# Reading a PilT minibinder through its substitutions

The target is the twitching motility protein PilT from Hyphomicrobiales, possibly just one domain of it. Its site combines helices and loops, with hydrophobic patches among charged side chains.

Target sequence: MARLLDTHIFIALVEERFEDLPAAIRQEVESSNHDLYLSVASLWEISIKWRLGKLPLKSGIYDLPNAAKRAGITLLAINEHHALADVDPEPPTRDPFDRILLAQCLVENMKLITIDTALIDHPLSATASRP

The starting design is an 88-residue minibinder: VDRLNRGVPPVRIYLHFHIPLVLAARYVLGRRAGDREATRGYDPEYYTRRPLRRFYRRYLRALRRRGLRRDPAARASAAAMRRLIALA

Computed backbone of the complex, before any changes:
């Protein structure tokens, strides 16, 4: 099943903090039944925050795409269908990075793996599958 | 398929612990080769022997908790970490 990582989850993998994530989230990432994706939007968000000094990053930001690929994560480009998608129900966030990730999930028939309490109950969230 | 994975964890688990290993390998080997591009954007403070040993110990602890210390892929990654520590 296709799963899109949110930016925070990917940073946790990069920065050796994966074991600190909630057990449900760790299970979603570790499941052999899931195909893991990382959006170019997440790389863009990381780049912006790093340049603004809002994201202390131990590792080389320029190596993150290759490290993700070598870990078996597929990079997902942004296209016009993602950019123009109308996400329903309306996401409870104004964050454009969260909104484009949800749009990509809608268009590509994926679920978002997220720890964001605003998003965990959205139908496109991997954790929202619990009725 | 799940029965084949019972005593051997999914490859994805090792790859997720491998992200920081790939990054450390890129930096340590690049620095030793004088490759400025390979070291671009890294904070060197985190890739000296002490931080790399802390990463190694954390990895071994995670393997122990999962019963994976004897898994060949896990042991290969552990060996790679020891080599990088020696080169740092």
């Amino acid at each position: 099943m296709a799963r899109l990582l949110d930016t925070h989850i990917f940073i946790a993998l990069v920065e050796e903090r994966f074991e600190d994530l909630p057990a449900a989230i760790r299970q979603e990432v570790e499941s052999s039944n899931h195909d893991l994706y990382l959006s170019v939007a997440s790389l863009w968000e990381i780049s912006i925050k790093w340049r603004l000094g809002k994201l202390p990053l131990k590792s080389g930001i320029y190596d993150l795409p290759n490290a993700a690929k070598r870990a078996g994560i597929t990079l997902l480009a942004i296209n016009e269908h993602h950019a123009l998608a109308d996400v329903d129900p309306e996401p409870p966030t104004r964050d454009p990075f969260d909104r484009i990730l949800l749009a990509q999930c809608l268009v590509e028939n994926m679920k978002l793996i997220t720890i964001d309490t605003a998003l965990i109950d959205h139908p496109l969230s991997a954790t929202a599958s619990r009725p | 398929v799940d029965r084949l994975n019972r005593g051997v964890p999914p490859v994805r688990i090792y790859l997720h612990f491998h992200i920081p290993l790939v990054l450390a390998a890129r930096y340590v080997l690049g620095r030793r080769a004088g490759d400025r591009e390979a070291t671009r954007g890294y904070d060197p403070e985190y890739y000296t022997r002490r931080p790399l040993r802390r990463f190694y110990r954390r990895y071994l602890r995670a393997l122990r908790r999962r019963g994976l210390r004897r898994d060949p892929a896990a042991r290969a990654s552990a060996a790679a970490m020891r080599r990088l520590i020696a080169l740092a």

All structures and binding outcomes here are computed rather than measured. Each trial modifies the running best, initially the starting design. Target residues are labelled as such; all others belong to the binder.

## p.Leu15Gln and p.Leu23Arg

In the first helix, Leu15 rests on target Ala71, and Leu23 on target Ser59, Asp63, Leu64 and Ala67. Is the binder predicted to be worse after p.Leu15Gln and p.Leu23Arg?

Yes, far worse, with no reliable bound arrangement. Polar side chains probably suit these largely hydrophobic contacts poorly, though neither substitution is tested alone.

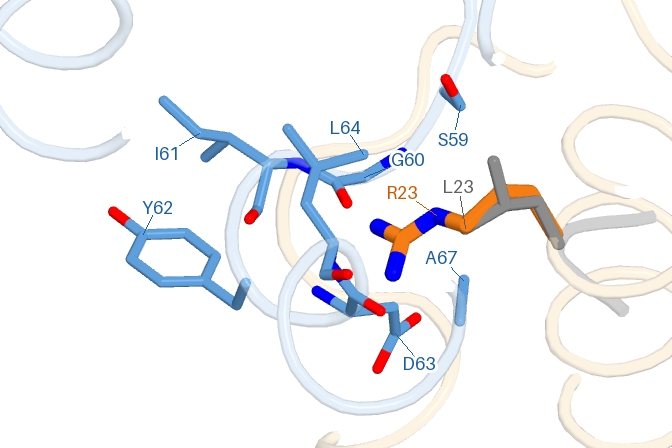
p.Leu23Arg overlaid on the earlier pose near target Ser59, Asp63, Leu64 and Ala67, with the old side chain gray, the new orange and target residues blue. Dashes in these pictures mark polar contacts in a single prediction; the discussion ignores those that don't recur across predictions.

## p.Arg40Asn

Loop residue Arg40 lies against target Tyr62. Is predicted binding better after p.Arg40Asn, or not?

It is much worse, and the binder cannot be placed with confidence. Asparagine may be too short to replace arginine against the aromatic ring.

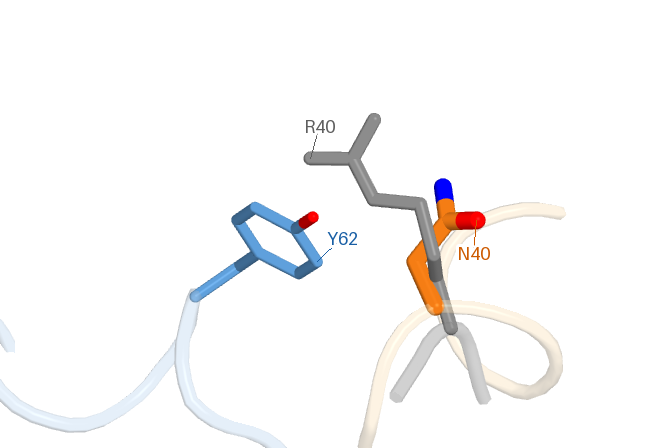
p.Arg40Asn overlaid on the earlier pose beside target Tyr62.

## p.Tyr42Ser

Tyr42, in the same loop, touches target Ser59 and Gly60 and both contacts and hydrogen-bonds to target Asp63. Does p.Tyr42Ser leave predicted affinity intact?

Yes, roughly intact, though the substitution is not kept. Serine contacts target Ser59 and hydrogen-bonds to its backbone, perhaps offsetting the lost ring.

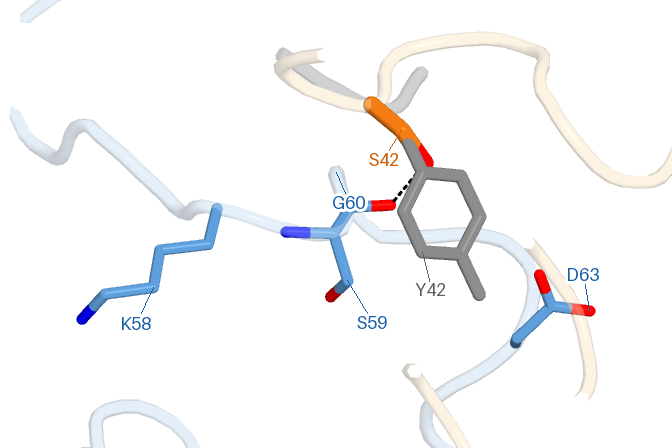
p.Tyr42Ser near target Lys58, Ser59, Gly60 and Asp63.

## p.Ile13Arg, p.Val22Tyr and p.Gly41Ser

Helical Val22 sits against target Ala67 and Arg70. In the loops, Ile13 grazes target Glu30, and Gly41 target Ser59 and Gly60. Is the binder predicted to be worse after these three substitutions?

Yes, far worse, with no dependable pose. Tyrosine might crowd valine's space, or serine strain the loop, but the effects cannot be separated.

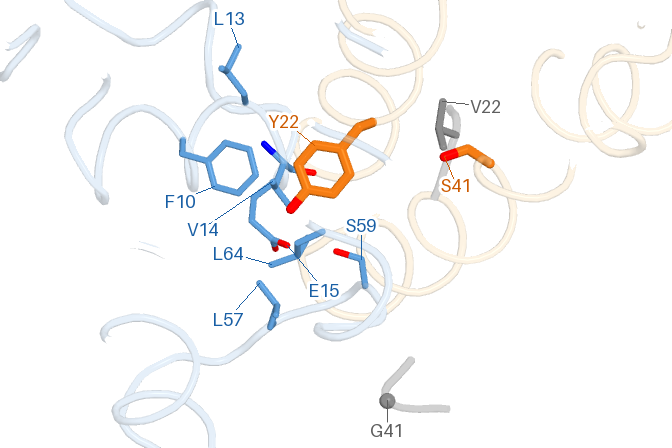
p.Val22Tyr and p.Gly41Ser overlaid on the earlier pose near target Leu13, Val14, Ser59 and Leu64.

## p.Ile13Asn, p.Phe17His and p.Arg66Asn

Ile13 brushes target Glu30, and first-helix Phe17 target Glu19. Arg66, in the second helix, forms salt bridges with both. Is predicted binding better with all three replaced, or not?

Not better; it is about unchanged, and the running best stays. His17 hydrogen-bonds to target Glu16, both asparagines make only glancing contact, and Tyr47 leaves target Lys58. Gains and losses may cancel.

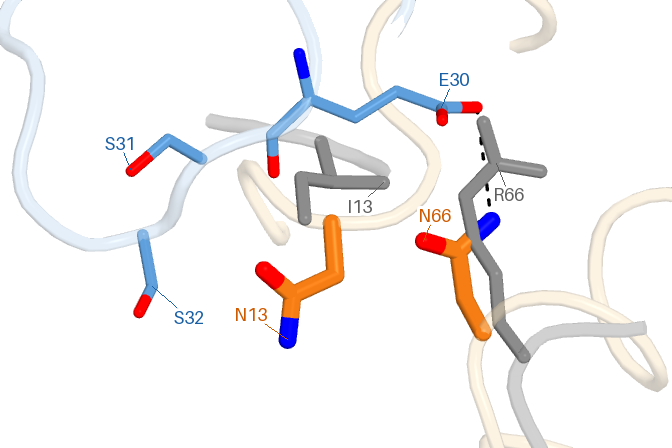
p.Arg66Asn and p.Ile13Asn near target Glu30, Ser31 and Ser32, with the old binder overlaid on the new pose.

## p.Asn5Leu

Loop residue Asn5 has no consistent contact with the target. Does p.Asn5Leu leave predicted affinity where it was?

No, it actually increases greatly, and this becomes the running best. Leu5 only skims target Arg70, but Pro10 gains contact with target Ala71, and His16 with target Glu19. Tyr47 trades packing against target Ser59 for a hydrogen bond to its backbone, while Arg66 loses its bridge to target Glu19. The benefit may come indirectly, from how the binder settles.

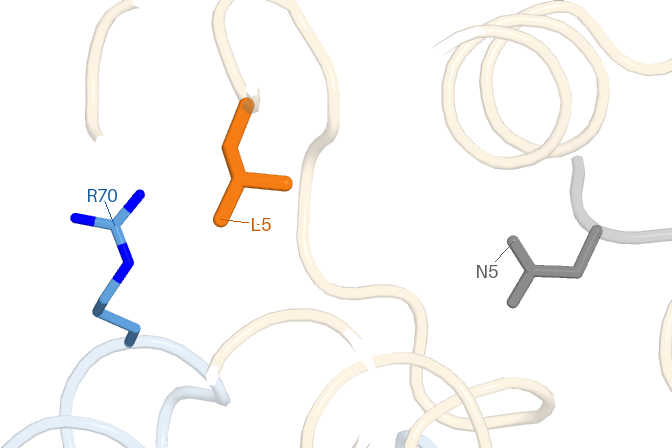
p.Asn5Leu near target Arg70, with the old binder overlaid on the new pose.

## p.Pro10Met and p.Arg58His

Loop residue Pro10 rests on target Ala71, while second-helix Arg58 pairs with target Glu16 and Glu19. Is the binder predicted to be worse after both substitutions?

Yes, it is worse. Met10 merely grazes target Arg70 and Ala71, and His58 touches target Glu19 without either salt bridge. Looser packing and lost charge could both contribute.

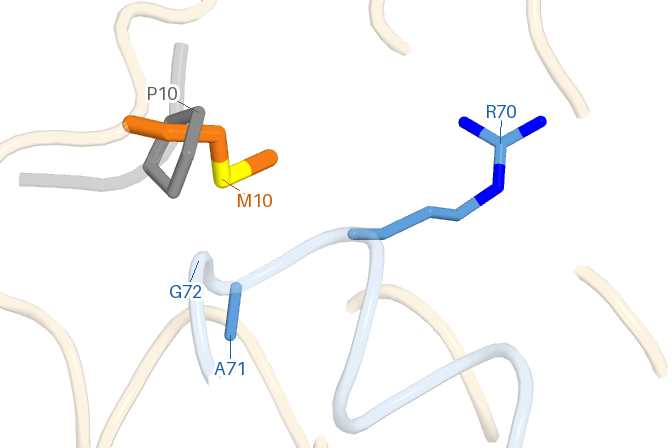
p.Pro10Met near target Arg70, Ala71 and Gly72.

## p.Arg12Trp and p.Tyr42Gln

Loop residue Arg12 touches target Val29, Glu30 and Leu36 and hydrogen-bonds to the backbone of target Ser31 and His34. Tyr42 meets target Ser59, Gly60 and Asp63. Is predicted binding better after this pair, or not?

It is far worse, leaving the pose uncertain. Since position 42 tolerates serine, suspicion falls on tryptophan, which cannot reproduce arginine's hydrogen bonding, although glutamine may also hurt.

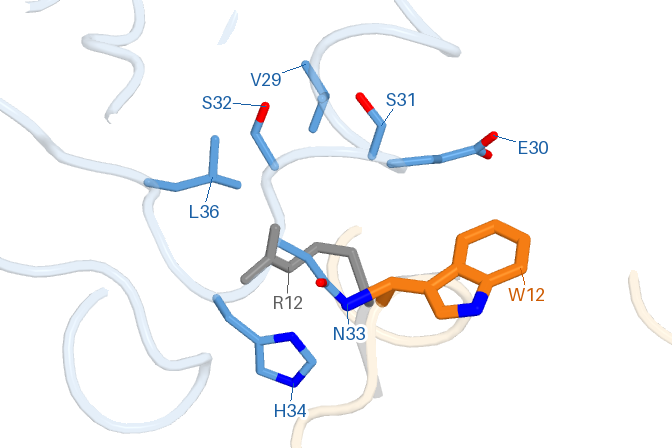
p.Arg12Trp near target Glu30, Ser31, His34 and Leu36.

## p.Leu5Tyr and p.Phe17Leu

Leu5 lightly touches target Arg70, as Phe17 does target Glu19. Do p.Leu5Tyr and p.Phe17Leu leave predicted affinity intact?

No, it drops sharply. Neither new residue holds a contact, and His16 leaves target Glu19 as Arg66 regains it. These modest shifts do not explain so large a loss.

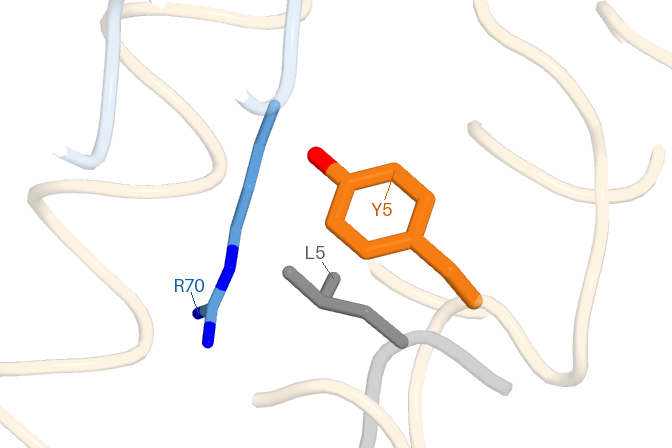
p.Leu5Tyr near target Arg70.

## p.Arg26Glu and p.Tyr46Phe

First-helix Arg26 forms a salt bridge with target Asp63, and loop residue Tyr46 leans on target Lys58. Is the binder predicted to be worse after these substitutions?

Yes, far worse, although Glu26 pairs with target Arg70 and Phe46 touches target Lys58 and Ser59. An acid near target Asp63 may be repelled, but the missing tyrosine hydroxyl could matter too.

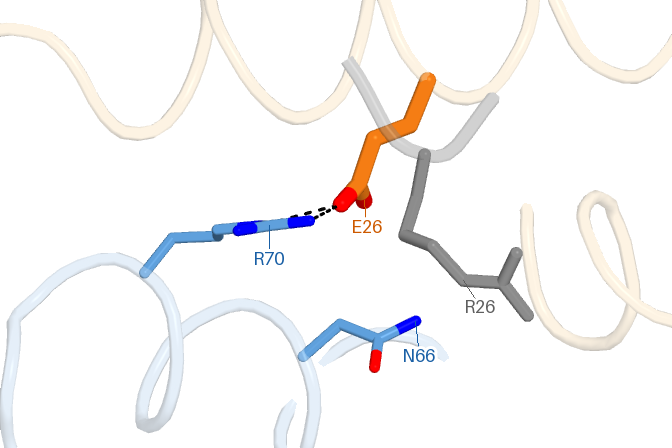
p.Arg26Glu near target Asn66 and Arg70, with the old binder overlaid on the new pose.

## p.Asp43Arg and p.Tyr46Ala

Loop residues Asp43 and Tyr46 both contact target Lys58, with Asp43 adding a hydrogen bond between backbones. Is predicted binding better after this pair, or not?

Better, yes, and both join the running best. Those contacts persist, Arg43 reaches target Pro56, and new hydrogen bonds link His16 to target Glu19 and the Gly41 backbone to that of target Gly60. The loop may fit more closely, though neither substitution can be credited alone.

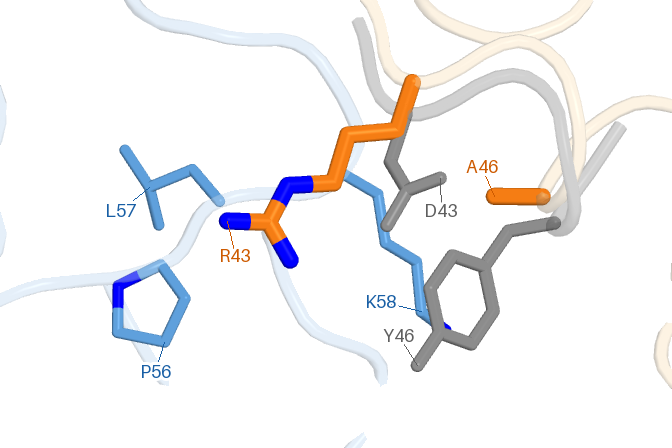
p.Asp43Arg and p.Tyr46Ala near target Pro56, Leu57 and Lys58.

## p.Asp2Ser

Asp2, in the opening loop, forms a salt bridge with target Arg70. Does p.Asp2Ser leave predicted affinity intact?

No, it drops steeply, and no convincing pose emerges. Neutral serine cannot make the bridge, which may matter in this particular sequence.

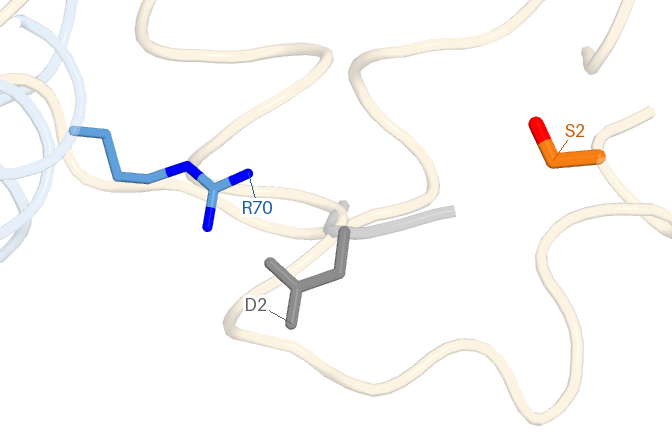
p.Asp2Ser overlaid on the earlier pose near target Arg70.

## p.Leu21Phe, p.Gly41Ser and p.Tyr42Ser

First-helix Leu21 has no lasting target contact. Gly41 bonds backbone to backbone with target Gly60, and Tyr42 meets target Ser59 and Asp63. Is the binder predicted to be worse with all three replaced?

Yes, much worse, with its placement unresolved. Both variants carrying p.Gly41Ser fare badly, suggesting the loop needs glycine's flexibility, but neither isolates it.

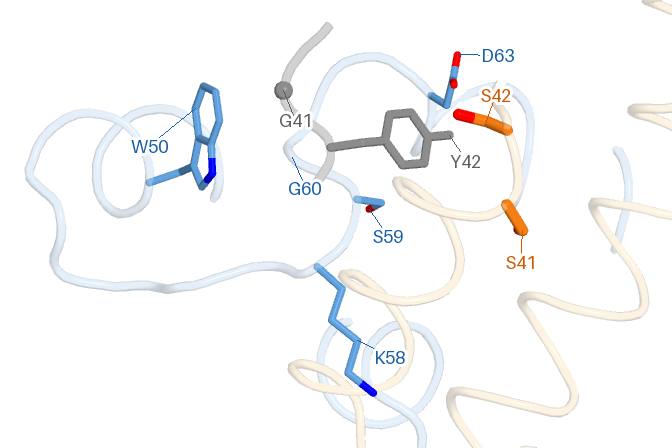
p.Tyr42Ser and p.Gly41Ser overlaid on the earlier pose near target Ser59, Gly60 and Asp63.

## p.Asp2Ser, p.Ile13Ala and p.Leu29Glu

Asp2 pairs with target Arg70, Ile13 grazes target Glu30, and first-helix Leu29 makes no regular contact. Is predicted binding better after these substitutions, or not?

Better, yes, and all three are carried forward. Ala13 still grazes target Glu30, while Ser2 and Glu29 hold no contacts. The Asp2 bridge thus appears dispensable in this company; the contacts do not explain why.

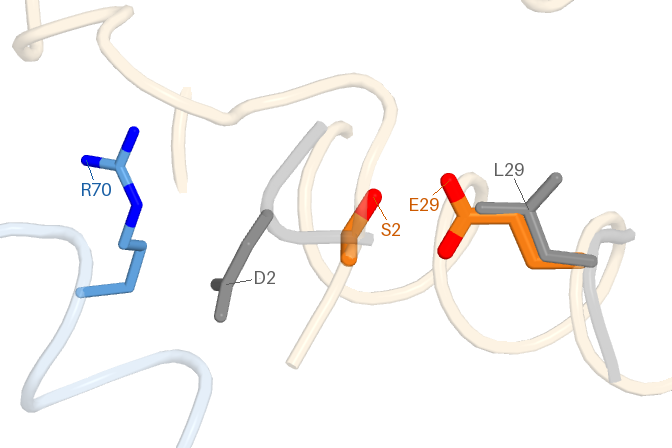
p.Asp2Ser and p.Leu29Glu, shown with target Arg70.

## p.Leu5Lys and p.Arg12Ser

Leu5 skims target Arg70, and Arg12 hydrogen-bonds to the backbone of target Ser31 and His34. Does this pair of substitutions leave predicted affinity intact?

No, it drops. Lys5 finds no stable partner, Ser12 bonds to the backbone of target Glu30 instead, and Pro10 leaves target Ala71. Serine's shorter reach or the loss of leucine could be responsible.

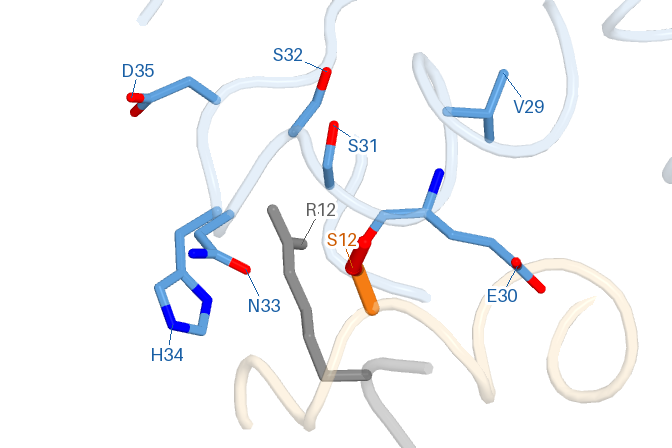
p.Arg12Ser near target Glu30, Ser31 and His34.

## p.Arg26Ser

Arg26 still lies against target Asp63 in a salt bridge. Is the binder predicted to be worse after p.Arg26Ser?

No, it is about the same, and the running best stays. Serine hardly reaches target Asp63, so the bridge seems to add little here.

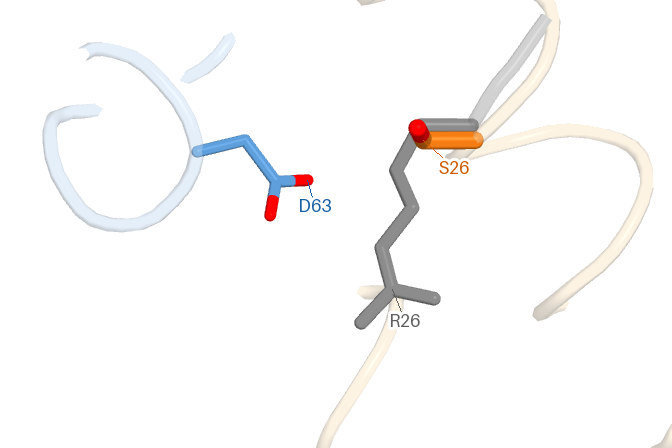
p.Arg26Ser beside target Asp63.

## p.Arg43Met

Arg43 contacts target Lys58, and their backbones share a hydrogen bond. Is predicted binding better after p.Arg43Met, or not?

Not better; it is essentially unchanged, so arginine stays. Methionine keeps the bond and lies along target Pro56, Leu57 and Lys58, suggesting that positive charge is unnecessary.

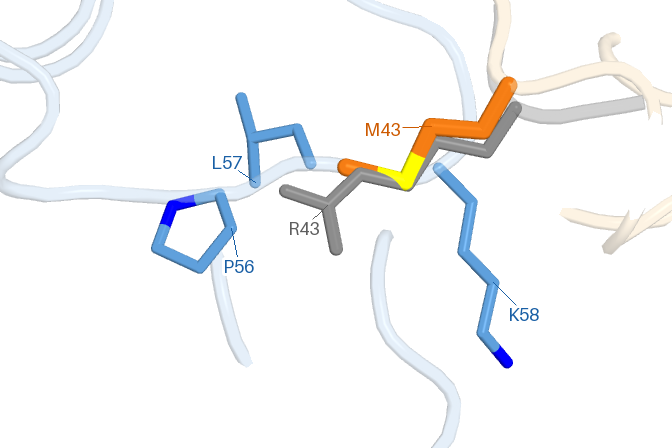
p.Arg43Met near target Pro56, Leu57 and Lys58.

## p.Arg26Gln

Arg26 remains paired with target Asp63. Does p.Arg26Gln leave predicted affinity intact?

Yes, about intact, and the running best is unchanged. Glutamine touches target Asp63 without a salt bridge, again suggesting that a neutral polar residue suffices.

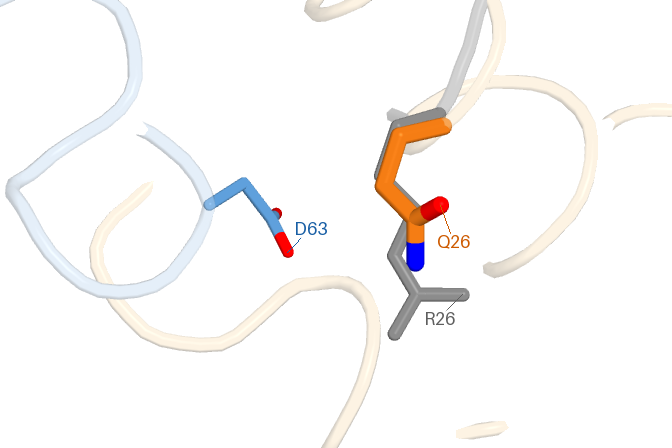
p.Arg26Gln beside target Asp63.

## What PilT wants from a binder

The overall best carries p.Asp2Ser, p.Asn5Leu, p.Ile13Ala, p.Leu29Glu, p.Asp43Arg and p.Tyr46Ala. It is predicted to bind far better than the start, with a confidently modelled interface.

Its sequence: VSRLLRGVPPVRAYLHFHIPLVLAARYVEGRRAGDREATRGYRPEAYTRRPLRRFYRRYLRALRRRGLRRDPAARASAAAMRRLIALA

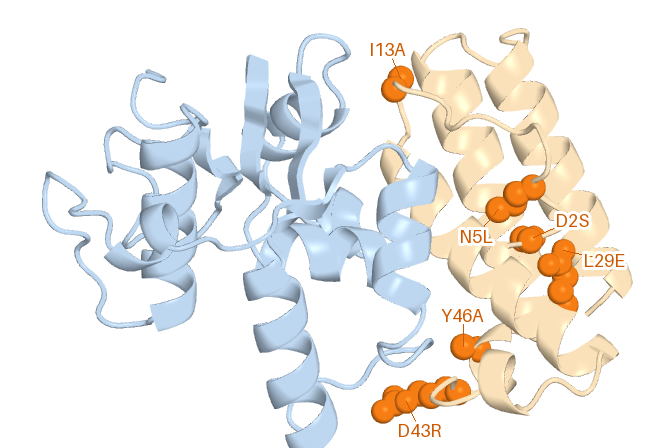
The final complex, with the target pale blue, the binder pale orange and side chains differing from the start as orange spheres.

The predictions favor an aliphatic face on the first helix: Leu15, Ile19, Val22 and Leu23 cover target Leu13, Val14, Leu64, Ala67 and Ala71. On the second helix, Arg58, Arg65 and Arg66 meet target Glu16, Glu19 and Glu30, respectively, although one variant loses Arg66 without net cost.

In the loops, they favor Arg40 against target Tyr62, and leucine at position 5 despite its slight contact. Evidence from combined substitutions also supports Pro10, a long hydrogen-bond donor at position 12 and glycine at 41. Position 43 accepts arginine or methionine alongside a small Ala46, while position 26 accepts arginine, serine or glutamine.

The predictions argue against polar or bulky replacements on the aliphatic face and an acid at position 26, though these are only tested in combination. They also discourage removing Asp2 alone, since its replacement fares well only alongside p.Ile13Ala and p.Leu29Glu.